# Antibody Fv variants against a Streptomycetaceae Rieske domain-containing protein

An arginine on a short helix is the landmark of this site on a Rieske domain-containing protein from Streptomycetaceae. The site also includes other arginines, loops rich in small residues and a largely nonpolar patch of strands.

Target sequence: MSPFRRERPPVCLGPLASLPEDVPTRVGTSPPVAILRHGDTVHVFEDRCPHAGAILSRGTLTNEHLTCPAHKATFEIATGRSLGPIPCRPLRTYKSWTENNLVYHSPSPRPTRKSNASPCPNQP

Starting Fv sequence: VH: QVQLVQSGAEVKKPGASVKVSCKAFGYTYLFHALHWVRQAPGQGLEWVGWIHPFLGKANYAQKFQGRVTMTRDTSISTAYMELSRLRSDDTAVYYCAREIPSPGERDIWGQGTMVTVSS VL: DIQMTQSPSSVSASVGDRVTIACRASESISISLNWYQQRPGKAPQLLIYAADNLQSGVPSRFSGSGSGTDFTLTINSLQPEDFATYYCQQEFSDLWTFGGGTKLEIK

Predicted structure:
């Protein structure tokens, strides 16, 4: 018989209306997480670049693709998929939803599909 | 426009406590962490800690652990820093600052609150 | 705990000079280093984030470089408004740590 496991409760991140449109916003530090609002959709994701640990929300957003400010590793935020040019593990993403105009997320990251891509190279 | 407005200057005796407020304007709620930084006269910047205003989670510099408490009241968009068991070397300007925003946005600092601890 | 060592503690320079300020971290912080300018009696203002990215509205005579443990702020062709105190600050950990500051004074 497996030991009893306790799931972490959902965390309220704040009112949807307070989030700027298409501006990545850091909302947690243990683990580092950021949120991106696009219309009524929100994405919650790891805010530390898998390549070298730079703060990803300081990067450049184009068409929901977020480019790390350090070495230009780029990620599709909705899925966490690495888009190169540097091969990286997928960015961790979190289940998120809105309820009564408040944004919530599950603090356990979404499972990622295994990838044949190489891990992100370590920085010197 | 977003700005941070702090409470006025305080004069305290050693052993007392002080509670500084930092009210945000332009938003009812803040997603960004709110940092507290102090600067003694003629000295450099010293980080005290931060609070996430919506989540209520706070982290403190080890030097202040056990003497500082950071709280907030989201209904009035106000953060607080309380420092207890004051000493003369706690005399400083205390700033609140919104965590560095995304590219293209400016950082926002309060005007500072002078806390003087003297007998 | 990450310590930030800033040098020099002060610099005397003239308008038009080039000044370089160094900041060293006690362990690697990747590129998670910011630079602030503070004028007397004012709150600090962000100049550079993520080691080498200029904050909006900052003149191009300011530049940053470095990664890992060693970082520099360079000011080309000093202007009168640049005489201030400069701080580096790490945010690689969950905590902020400031350098000791560099006071830039008119010669």
């Amino acid at each position: 018989m497996s030991p009893f496991r306790r799931e972490r409760p959902p965390v309220c991140l704040g009112p949807l209306a307070s989030l700027p449109e298409d501006v990545p916003t850091r909302v947690g530090t243990s683990p580092p997480v950021a949120i991106l609002r696009h219309g009524d959709t929100v994405h919650v994701f790891e805010d530390r670049c898998p390549h070298a640990g730079a703060i990803l929300s300081r990067g450049t957003l184009t068409n929901e693709h977020l480019t790390c400010p350090a070495h230009k590793a780029t990620f599709e935020i909705a899925t966490g998929r690495s888009l190169g040019p540097i091969p990286c593990r997928p960015l961790r993403t979190y289940k998120s939803w809105t309820e009564n105009n408040l944004v919530y997320h599950s603090p356990s990251p979404r499972p990622t599909r295994k990838s044949n891509a190489s891990p992100c190279p370590n920085q010197p | 426009q977003v700005q941070l407005v702090q409470s006025g200057a305080e004069v305290k005796k050693p052993g007392a406590s002080v509670k500084v407020s930092c009210k945000a304007f332009g938003y009812t709620y803040l997603f960004h962490a709110l940092h507290w930084v102090r600067q003694a006269p003629g000295q450099g910047l010293e980080w005290v800690g931060w609070i996430h205003p919506f989540l209520g989670k706070a982290n403190y510099a080890q030097k202040f652990q056990g003497r500082v408490t950071m709280t907030r009241d989201t209904s009035i968009s106000t953060a607080y820093m309380e420092l207890s068991r004051l000493r003369s070397d706690d005399t400083a300007v205390y700033y609140c600052a919104r965590e560095i925003p995304s590219p293209g946005e400016r950082d926002i600092w309060g005007q500072g609150t002078m806390v003087t601890v003297s007998s | 705990d990450i310590q930030m060592t800033q040098s020099p503690s002060s610099v005397s320079a003239s308008v038009g000079d080039r000044v370089t300020i160094a900041c060293r971290a006690s362990e690697s912080i990747s590129i998670s280093l910011n630079w602030y300018q503070q004028r007397p009696g004012k709150a600090p203002q962000l100049l550079i984030y993520a080691a080498d990215n200029l904050q909006s509205g900052v003149p191009s005579r300011f530049s940053g470089s470095g990664s890992g443990t060693d970082f520099t702020l360079t000011i080309n062709s000093l202007q009168p408004e640049d005489f201030a105190t400069y701080y580096c600050q790490q945010e690689f950990s969950d905590l902020w740590t400031f350098g000791g500051g560099t006071k830039l004074e008119i010669k």

Every structure and binding effect described here is computed rather than measured. HC and LC mark the binder's heavy and light chains, and numbering runs sequentially along each chain. Each round mutates the template, the best design so far, and is compared with it.

## Round 1. HC Phe31Trp, HC Pro103Trp and LC Asp94Thr

HC Phe31 lies against target Leu13, Gly14, Pro15, Ser18, Leu19 and Val27. HC Pro103 touches target Arg58, and LC Asp94 touches target Thr29. When these mutations enter the binder, predicted affinity holds, and the template is unchanged.

Both tryptophans keep the old packing and add hydrogen bonds, HC Trp31 to target Ser18 and HC Trp103 to the target Arg58 backbone. LC Thr94 only grazes the target, and HC His32 loses its packing on target Thr25, so gains and losses may cancel.

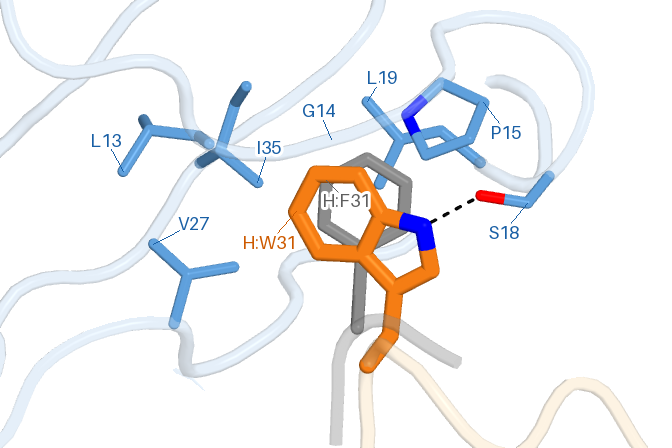
HC Phe31Trp, with the old side chain in gray, the new in orange, and target residues including Leu13, Ser18 and Leu19 in blue. The close-ups each come from a single predicted structure, whose polar contacts are dashed; the discussion ignores those that don't recur across predictions.

## Round 2. HC Phe54Leu

HC Phe54 covers the target strand from Cys12 to Pro15. Following the mutation, the modelled complex is less stable, and the template stays.

Leucine reaches only target Leu13, and HC Phe31 and HC His32 also lose some packing. A broad, flat ring probably covers this strand better than a branched side chain.

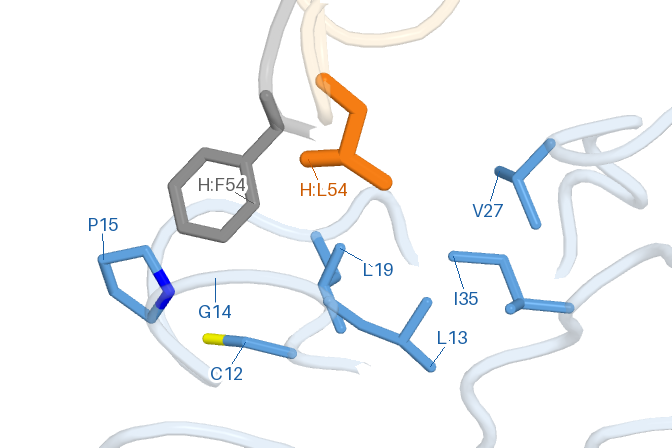
HC Phe54Leu beside target Cys12, Leu13, Gly14 and Pro15.

## Round 3. LC Ile31Leu

LC Ile31 rests on target loop residues Ala54 and Ala70. With leucine, the predicted complex seems far more loosely bound, and the mutation is dropped.

The variant cannot be placed reliably on the target, so no contacts explain the result. The position may prefer branching close to the backbone.

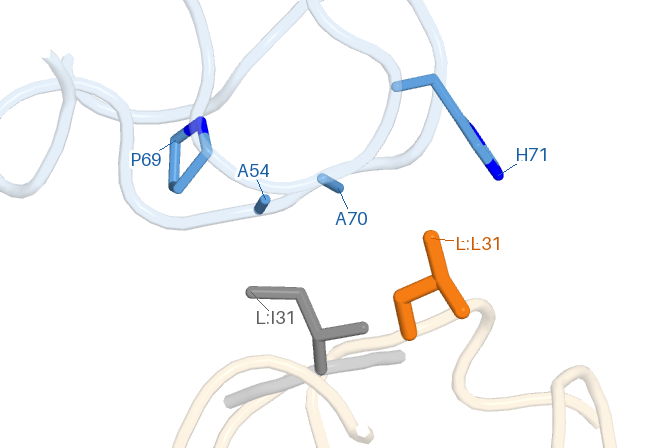
LC Ile31Leu with target Ala54, Pro69, Ala70 and His71.

## Round 4. HC His52Ile

HC His52, in CDR-H2, contacts target Val27. The calculations indicate that isoleucine favors complex formation, and this variant becomes the template.

HC Ile52 sits against target Gly28. HC Thr28 now meets target Ser18 and HC Lys57 hydrogen-bonds to target Ser30, while HC Trp50 and LC Ser30 lose contacts. Replacing the ring with a compact, branched side chain may let the neighboring loops settle better.

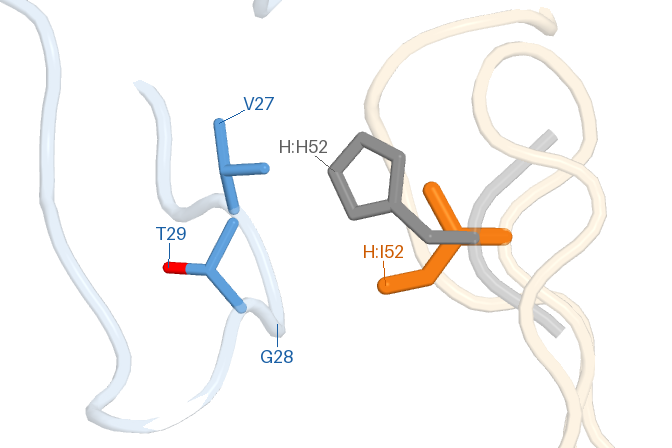
HC His52Ile beside target Val27, Gly28 and Thr29.

## Round 5. LC Phe92Glu

LC Phe92 lies over target Gly53, and its backbone hydrogen-bonds to target Arg48. When glutamate takes its place, predicted affinity falls sharply, and the template is retained.

LC Glu92 forms a salt bridge with target Arg48, but LC Asp94 loses its own. The glycine packing goes, as does the backbone bond from HC Ile100 to target Arg58. The new charge apparently trades one ion pair for another while sacrificing the ring's contact.

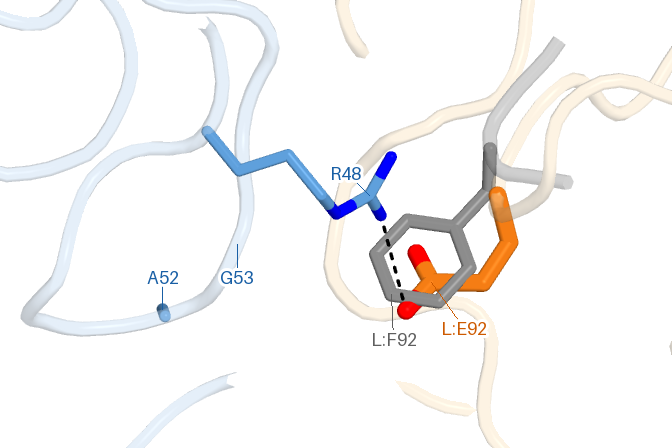
LC Phe92Glu with target Arg48, Ala52 and Gly53.

## Round 6. HC Phe54Asn, LC Ser32Trp and LC Ser93Asp

HC Phe54 spans target Cys12 to Pro15. LC Ser32 brushes target Ala54 and Ile55, and LC Ser93 brushes target Arg48. Following these mutations, the complex is predicted to be far less stable, and none is kept.

No dependable binding geometry emerges. Loss of the HC ring and crowding by the LC tryptophan are both plausible causes, but they cannot be separated.

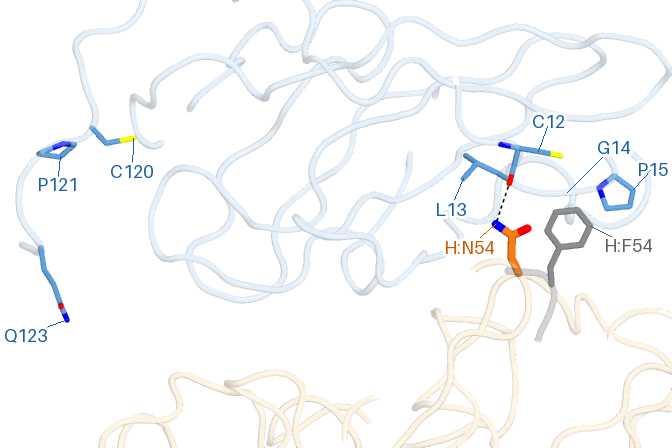
HC Phe54Asn with target residues including Cys12, Leu13, Gly14 and Pro15.

## Round 7. HC Leu55Ile, HC Lys57Glu and LC Ser32Asp

HC Leu55 grazes target Cys12, Val27 and Thr29, HC Lys57 bonds to target Ser30, and LC Ser32 skims target Ala54 and Ile55. With these mutations, the modelled complex seems just as tightly bound, so the template stands.

HC Ile55 meets target Val11, and HC Glu57 contacts target Thr29 and the Ser30 backbone. LC Asp32 pairs with target Arg48 and bonds to the target Ile55 backbone. The cost of stripping water from the new charges may offset these contacts.

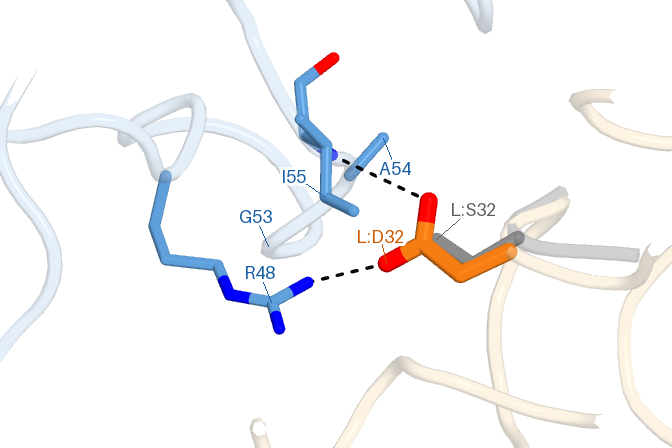
LC Ser32Asp among target Arg48, Gly53, Ala54 and Ile55.

## Round 8. LC Ser93Asp

LC Ser93, in CDR-L3, makes marginal contact with target Arg48. The calculations indicate that aspartate is neutral toward complex formation, and it is not adopted.

The contact remains marginal and no salt bridge forms, suggesting that a nearby opposite charge is not enough.

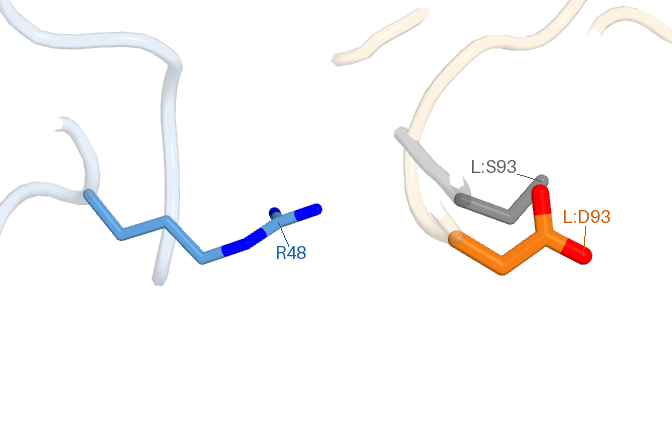
LC Ser93Asp near target Arg48.

## Round 9. HC Ile100Thr

HC Ile100, in CDR-H3, leans on target Arg58 and hydrogen-bonds to it through the backbone. When threonine is introduced, predicted affinity holds, and the template keeps isoleucine.

Both interactions persist, probably because threonine has similar branching and the bond needs only main-chain atoms from the binder.

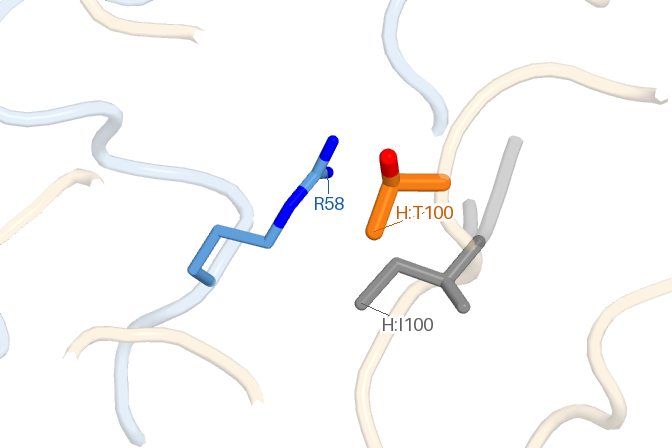
HC Ile100Thr beside target Arg58.

## Round 10. HC Ala58Thr

HC Ala58, in CDR-H2, has no persistent contact with the target. Following the mutation, the computed complex is about equally stable, and the template is unchanged.

Threonine also stays clear of the target, which likely explains the indifference.

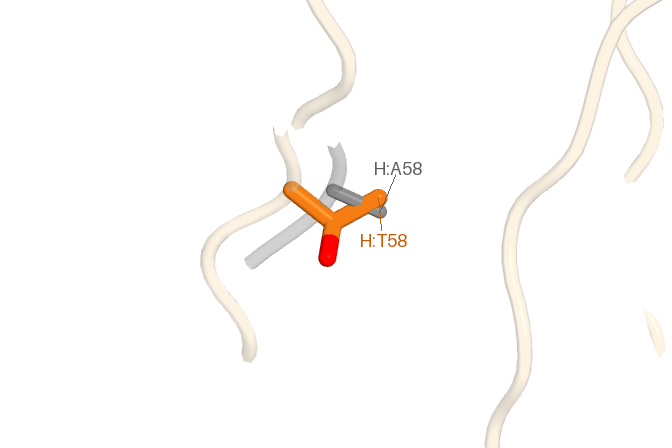
HC Ala58Thr, with no target residue close enough to be drawn.

## Round 11. HC Ile100Thr and LC Ile31Val

HC Ile100 engages target Arg58, while LC Ile31 touches target Ala54, Pro69 and Ala70. With both mutations, the predicted complex seems more tightly bound, and the pair enters the template.

HC Thr100 preserves the arginine contacts, LC Val31 rests on target Pro69 and Ala70, and HC Glu105 gains packing against target Val23. Because threonine alone is neutral in round 9, the gain probably depends on valine, which keeps isoleucine's branching with less bulk.

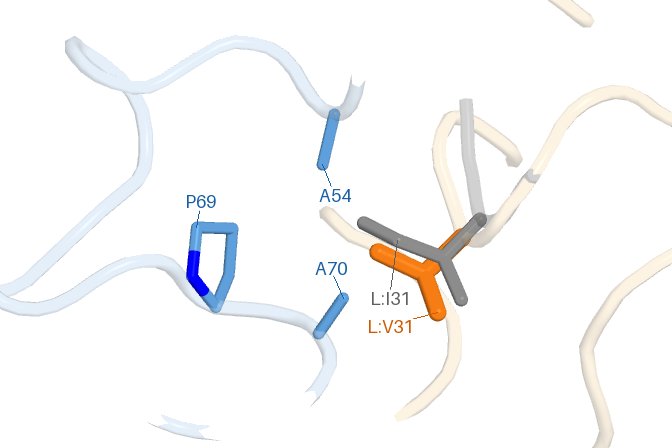
LC Ile31Val with target Ala54, Pro69 and Ala70.

## Round 12. HC Phe31Ile, HC His32Asn and HC Thr100Leu

HC Phe31 contacts target Leu13 to Pro15, Ser18, Leu19, Thr25 and Ile35. HC His32 skims target Thr25 and Arg26, and HC Thr100 holds target Arg58. When all three are replaced, predicted affinity falls, and the template stays.

HC Ile31 reaches only target Leu13, Leu19 and Val27, while the other two positions keep their contacts. HC Lys57, HC Ser102 and HC Glu105 lose interactions. Poorer coverage of the nonpolar patch is a plausible cause, though it is not isolated.

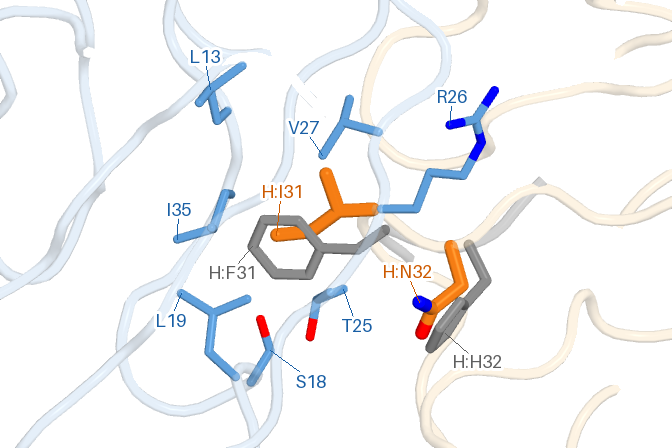
HC Phe31Ile and HC His32Asn with target residues including Leu13, Leu19, Thr25 and Arg26.

## Round 13. HC Glu99Tyr and LC Ser30Thr

HC Glu99 forms a salt bridge with target Arg58, and LC Ser30 lightly touches target Ala52, Ala54 and Ala70. Following these mutations, the modelled complex is less stable, and neither is kept.

HC Tyr99 makes only glancing contacts, while LC Thr30 settles against target Ala52. Packing on target Arg58 passes from HC Thr100 to HC Pro101 and LC Tyr49. The lost ion pair may outweigh the new packing, although neither mutation is tested alone.

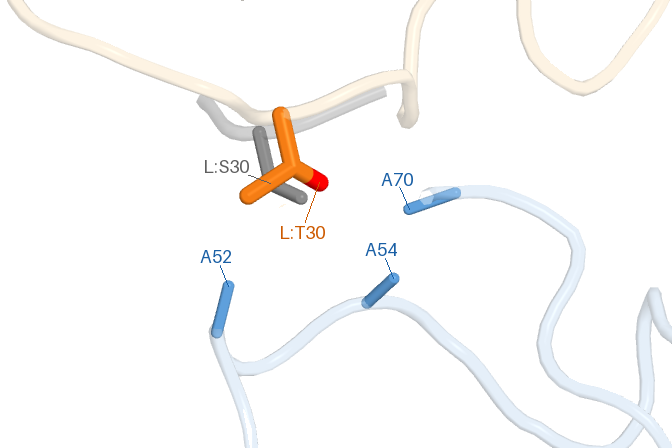
LC Ser30Thr near target Ala52, Ala54 and Ala70.

## Round 14. HC Ile52Phe and LC Val31Ile

HC Ile52 touches target Gly28, and LC Val31 touches target Pro69 and Ala70. The calculations indicate that these mutations strongly disfavor complex formation, so the template is retained.

HC Phe52 adds contact with target Val27, and LC Ile31 keeps valine's partners. However, HC Phe31 loses target Thr25 and LC Ala50 loses target Pro69. Extra bulk at either position may disturb how the Fv sits, but the contacts hardly explain so large a drop.

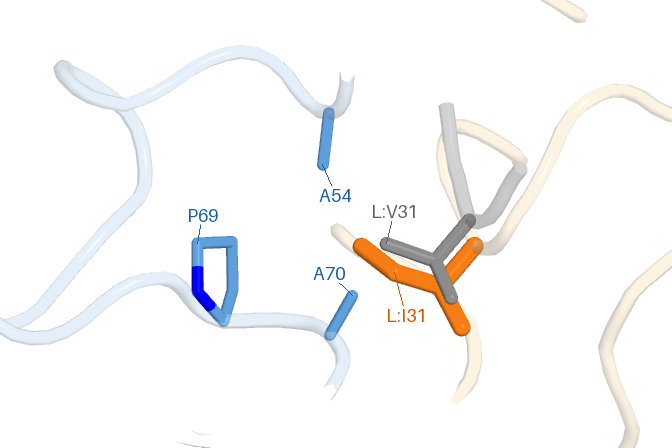
LC Val31Ile with target Ala54, Pro69 and Ala70.

## Round 15. HC Thr100Asp

HC Thr100 provides packing and a backbone hydrogen bond to target Arg58. When aspartate replaces it, predicted affinity falls steeply, and threonine stays.

HC Asp100 scarcely reaches the arginine, and HC Lys57 and HC Ser102 lose their hydrogen bonds to the target. Another carboxylate beside HC Glu99 may be repelled or costly to bury, shifting the loop.

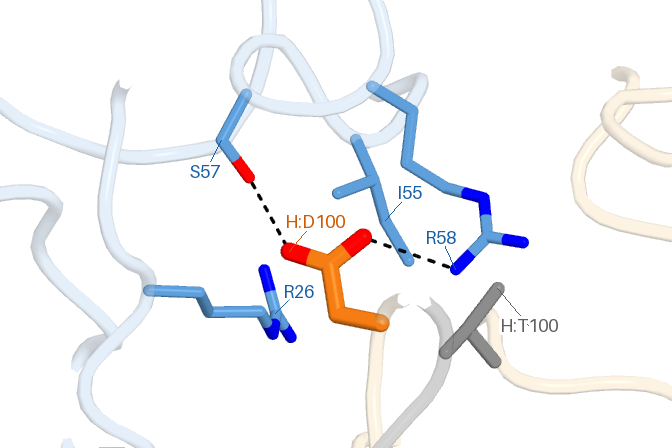
HC Thr100Asp with target Arg26, Ile55, Ser57 and Arg58.

## Round 16. HC Tyr29Asn, HC His32Gln and HC Ile52Thr

HC Tyr29 has no lasting target contact, HC His32 brushes target Thr25 and Arg26, and HC Ile52 rests on target Gly28. With these mutations, the computed complex seems more tightly bound, and all three join the template.

HC Asn29 hydrogen-bonds to target Thr25, whereas HC Gln32 and HC Thr52 make only faint contact. HC Leu30 gains packing and a backbone bond with target Ser18, and HC Phe31 exchanges target Thr25 for Val103. CDR-H1 appears to fit better, though no single mutation can be credited.

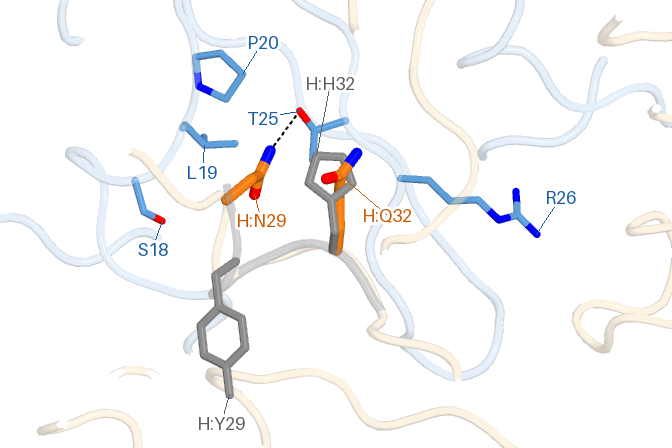
HC Tyr29Asn and HC His32Gln near target Ser18, Thr25 and Arg26, with the old binder laid onto the new pose.

## Round 17. HC Thr52Ser and LC Ala50Met

HC Thr52 grazes target Gly28, and LC Ala50 lies against target Pro69. Following these mutations, the complex is predicted to be far less stable, and both are discarded.

HC Ser52 just reaches target Val27, while LC Met50 touches both target Pro69 and Arg58. HC Thr100 loses its packing on that arginine, and HC Leu30 and HC Ser102 lose hydrogen bonds. Methionine may intrude on CDR-H3, or serine may leave CDR-H2 less well supported.

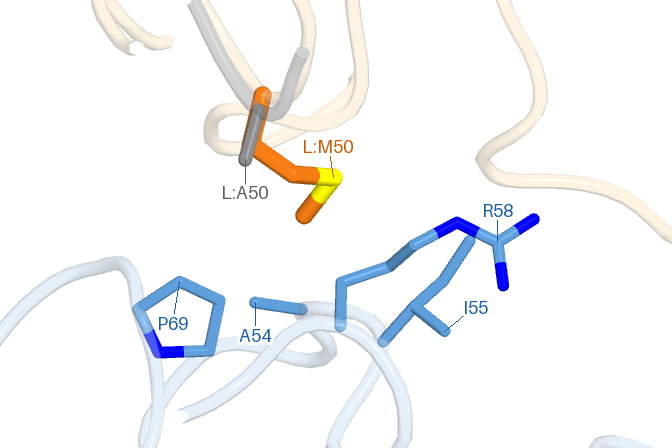
LC Ala50Met with target Ala54, Ile55, Arg58 and Pro69.

## The best-ranked design

The round 16 variant ranks highest, with a confidently modelled interface and far better predicted binding than the start. It carries HC Tyr29Asn, HC His32Gln, HC His52Thr, HC Ile100Thr and LC Ile31Val.

Final Fv sequence: VH: QVQLVQSGAEVKKPGASVKVSCKAFGYTNLFQALHWVRQAPGQGLEWVGWITPFLGKANYAQKFQGRVTMTRDTSISTAYMELSRLRSDDTAVYYCARETPSPGERDIWGQGTMVTVSS VL: DIQMTQSPSSVSASVGDRVTIACRASESISVSLNWYQQRPGKAPQLLIYAADNLQSGVPSRFSGSGSGTDFTLTINSLQPEDFATYYCQQEFSDLWTFGGGTKLEIK

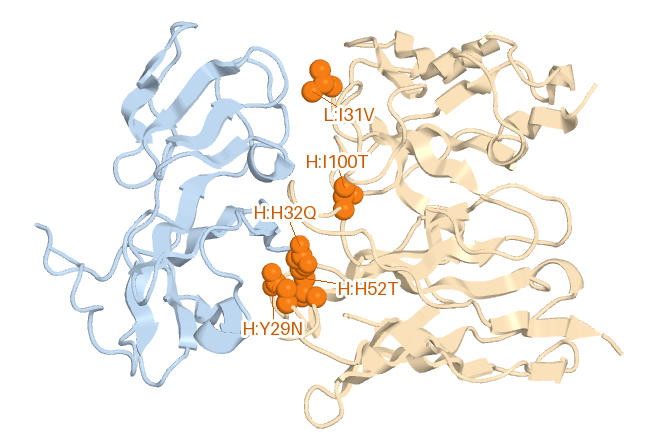
The whole final complex, with the target in pale blue, the binder in pale orange and side chains that differ from the start as orange spheres.

## What the target wants from a binder

The predictions favor aromatic rings at HC 31 and HC 54 over the target's Leu13 to Pro15 patch, and at LC 92 over target Gly53. They also favor acids placed to pair with the target's arginines: HC Glu99 with Arg26 and Arg58, LC Glu91 with Arg58, and LC Asp94 with Arg26 and Arg48. HC 100 suits an uncharged, beta-branched residue that lies against target Arg58 and preserves the backbone bond.

Elsewhere, the better-ranked designs use compact side chains: valine at LC 31, alanine at LC 50, isoleucine or threonine at HC 52, and a hydrogen-bonding asparagine at HC 29. Much of this evidence comes from combined mutations.

The clearest things to avoid are loss of the rings at HC 54 and LC 92, leucine at LC 31, and aspartate at HC 100. Although the site is rich in arginine, no variant with an added acid improves predicted binding.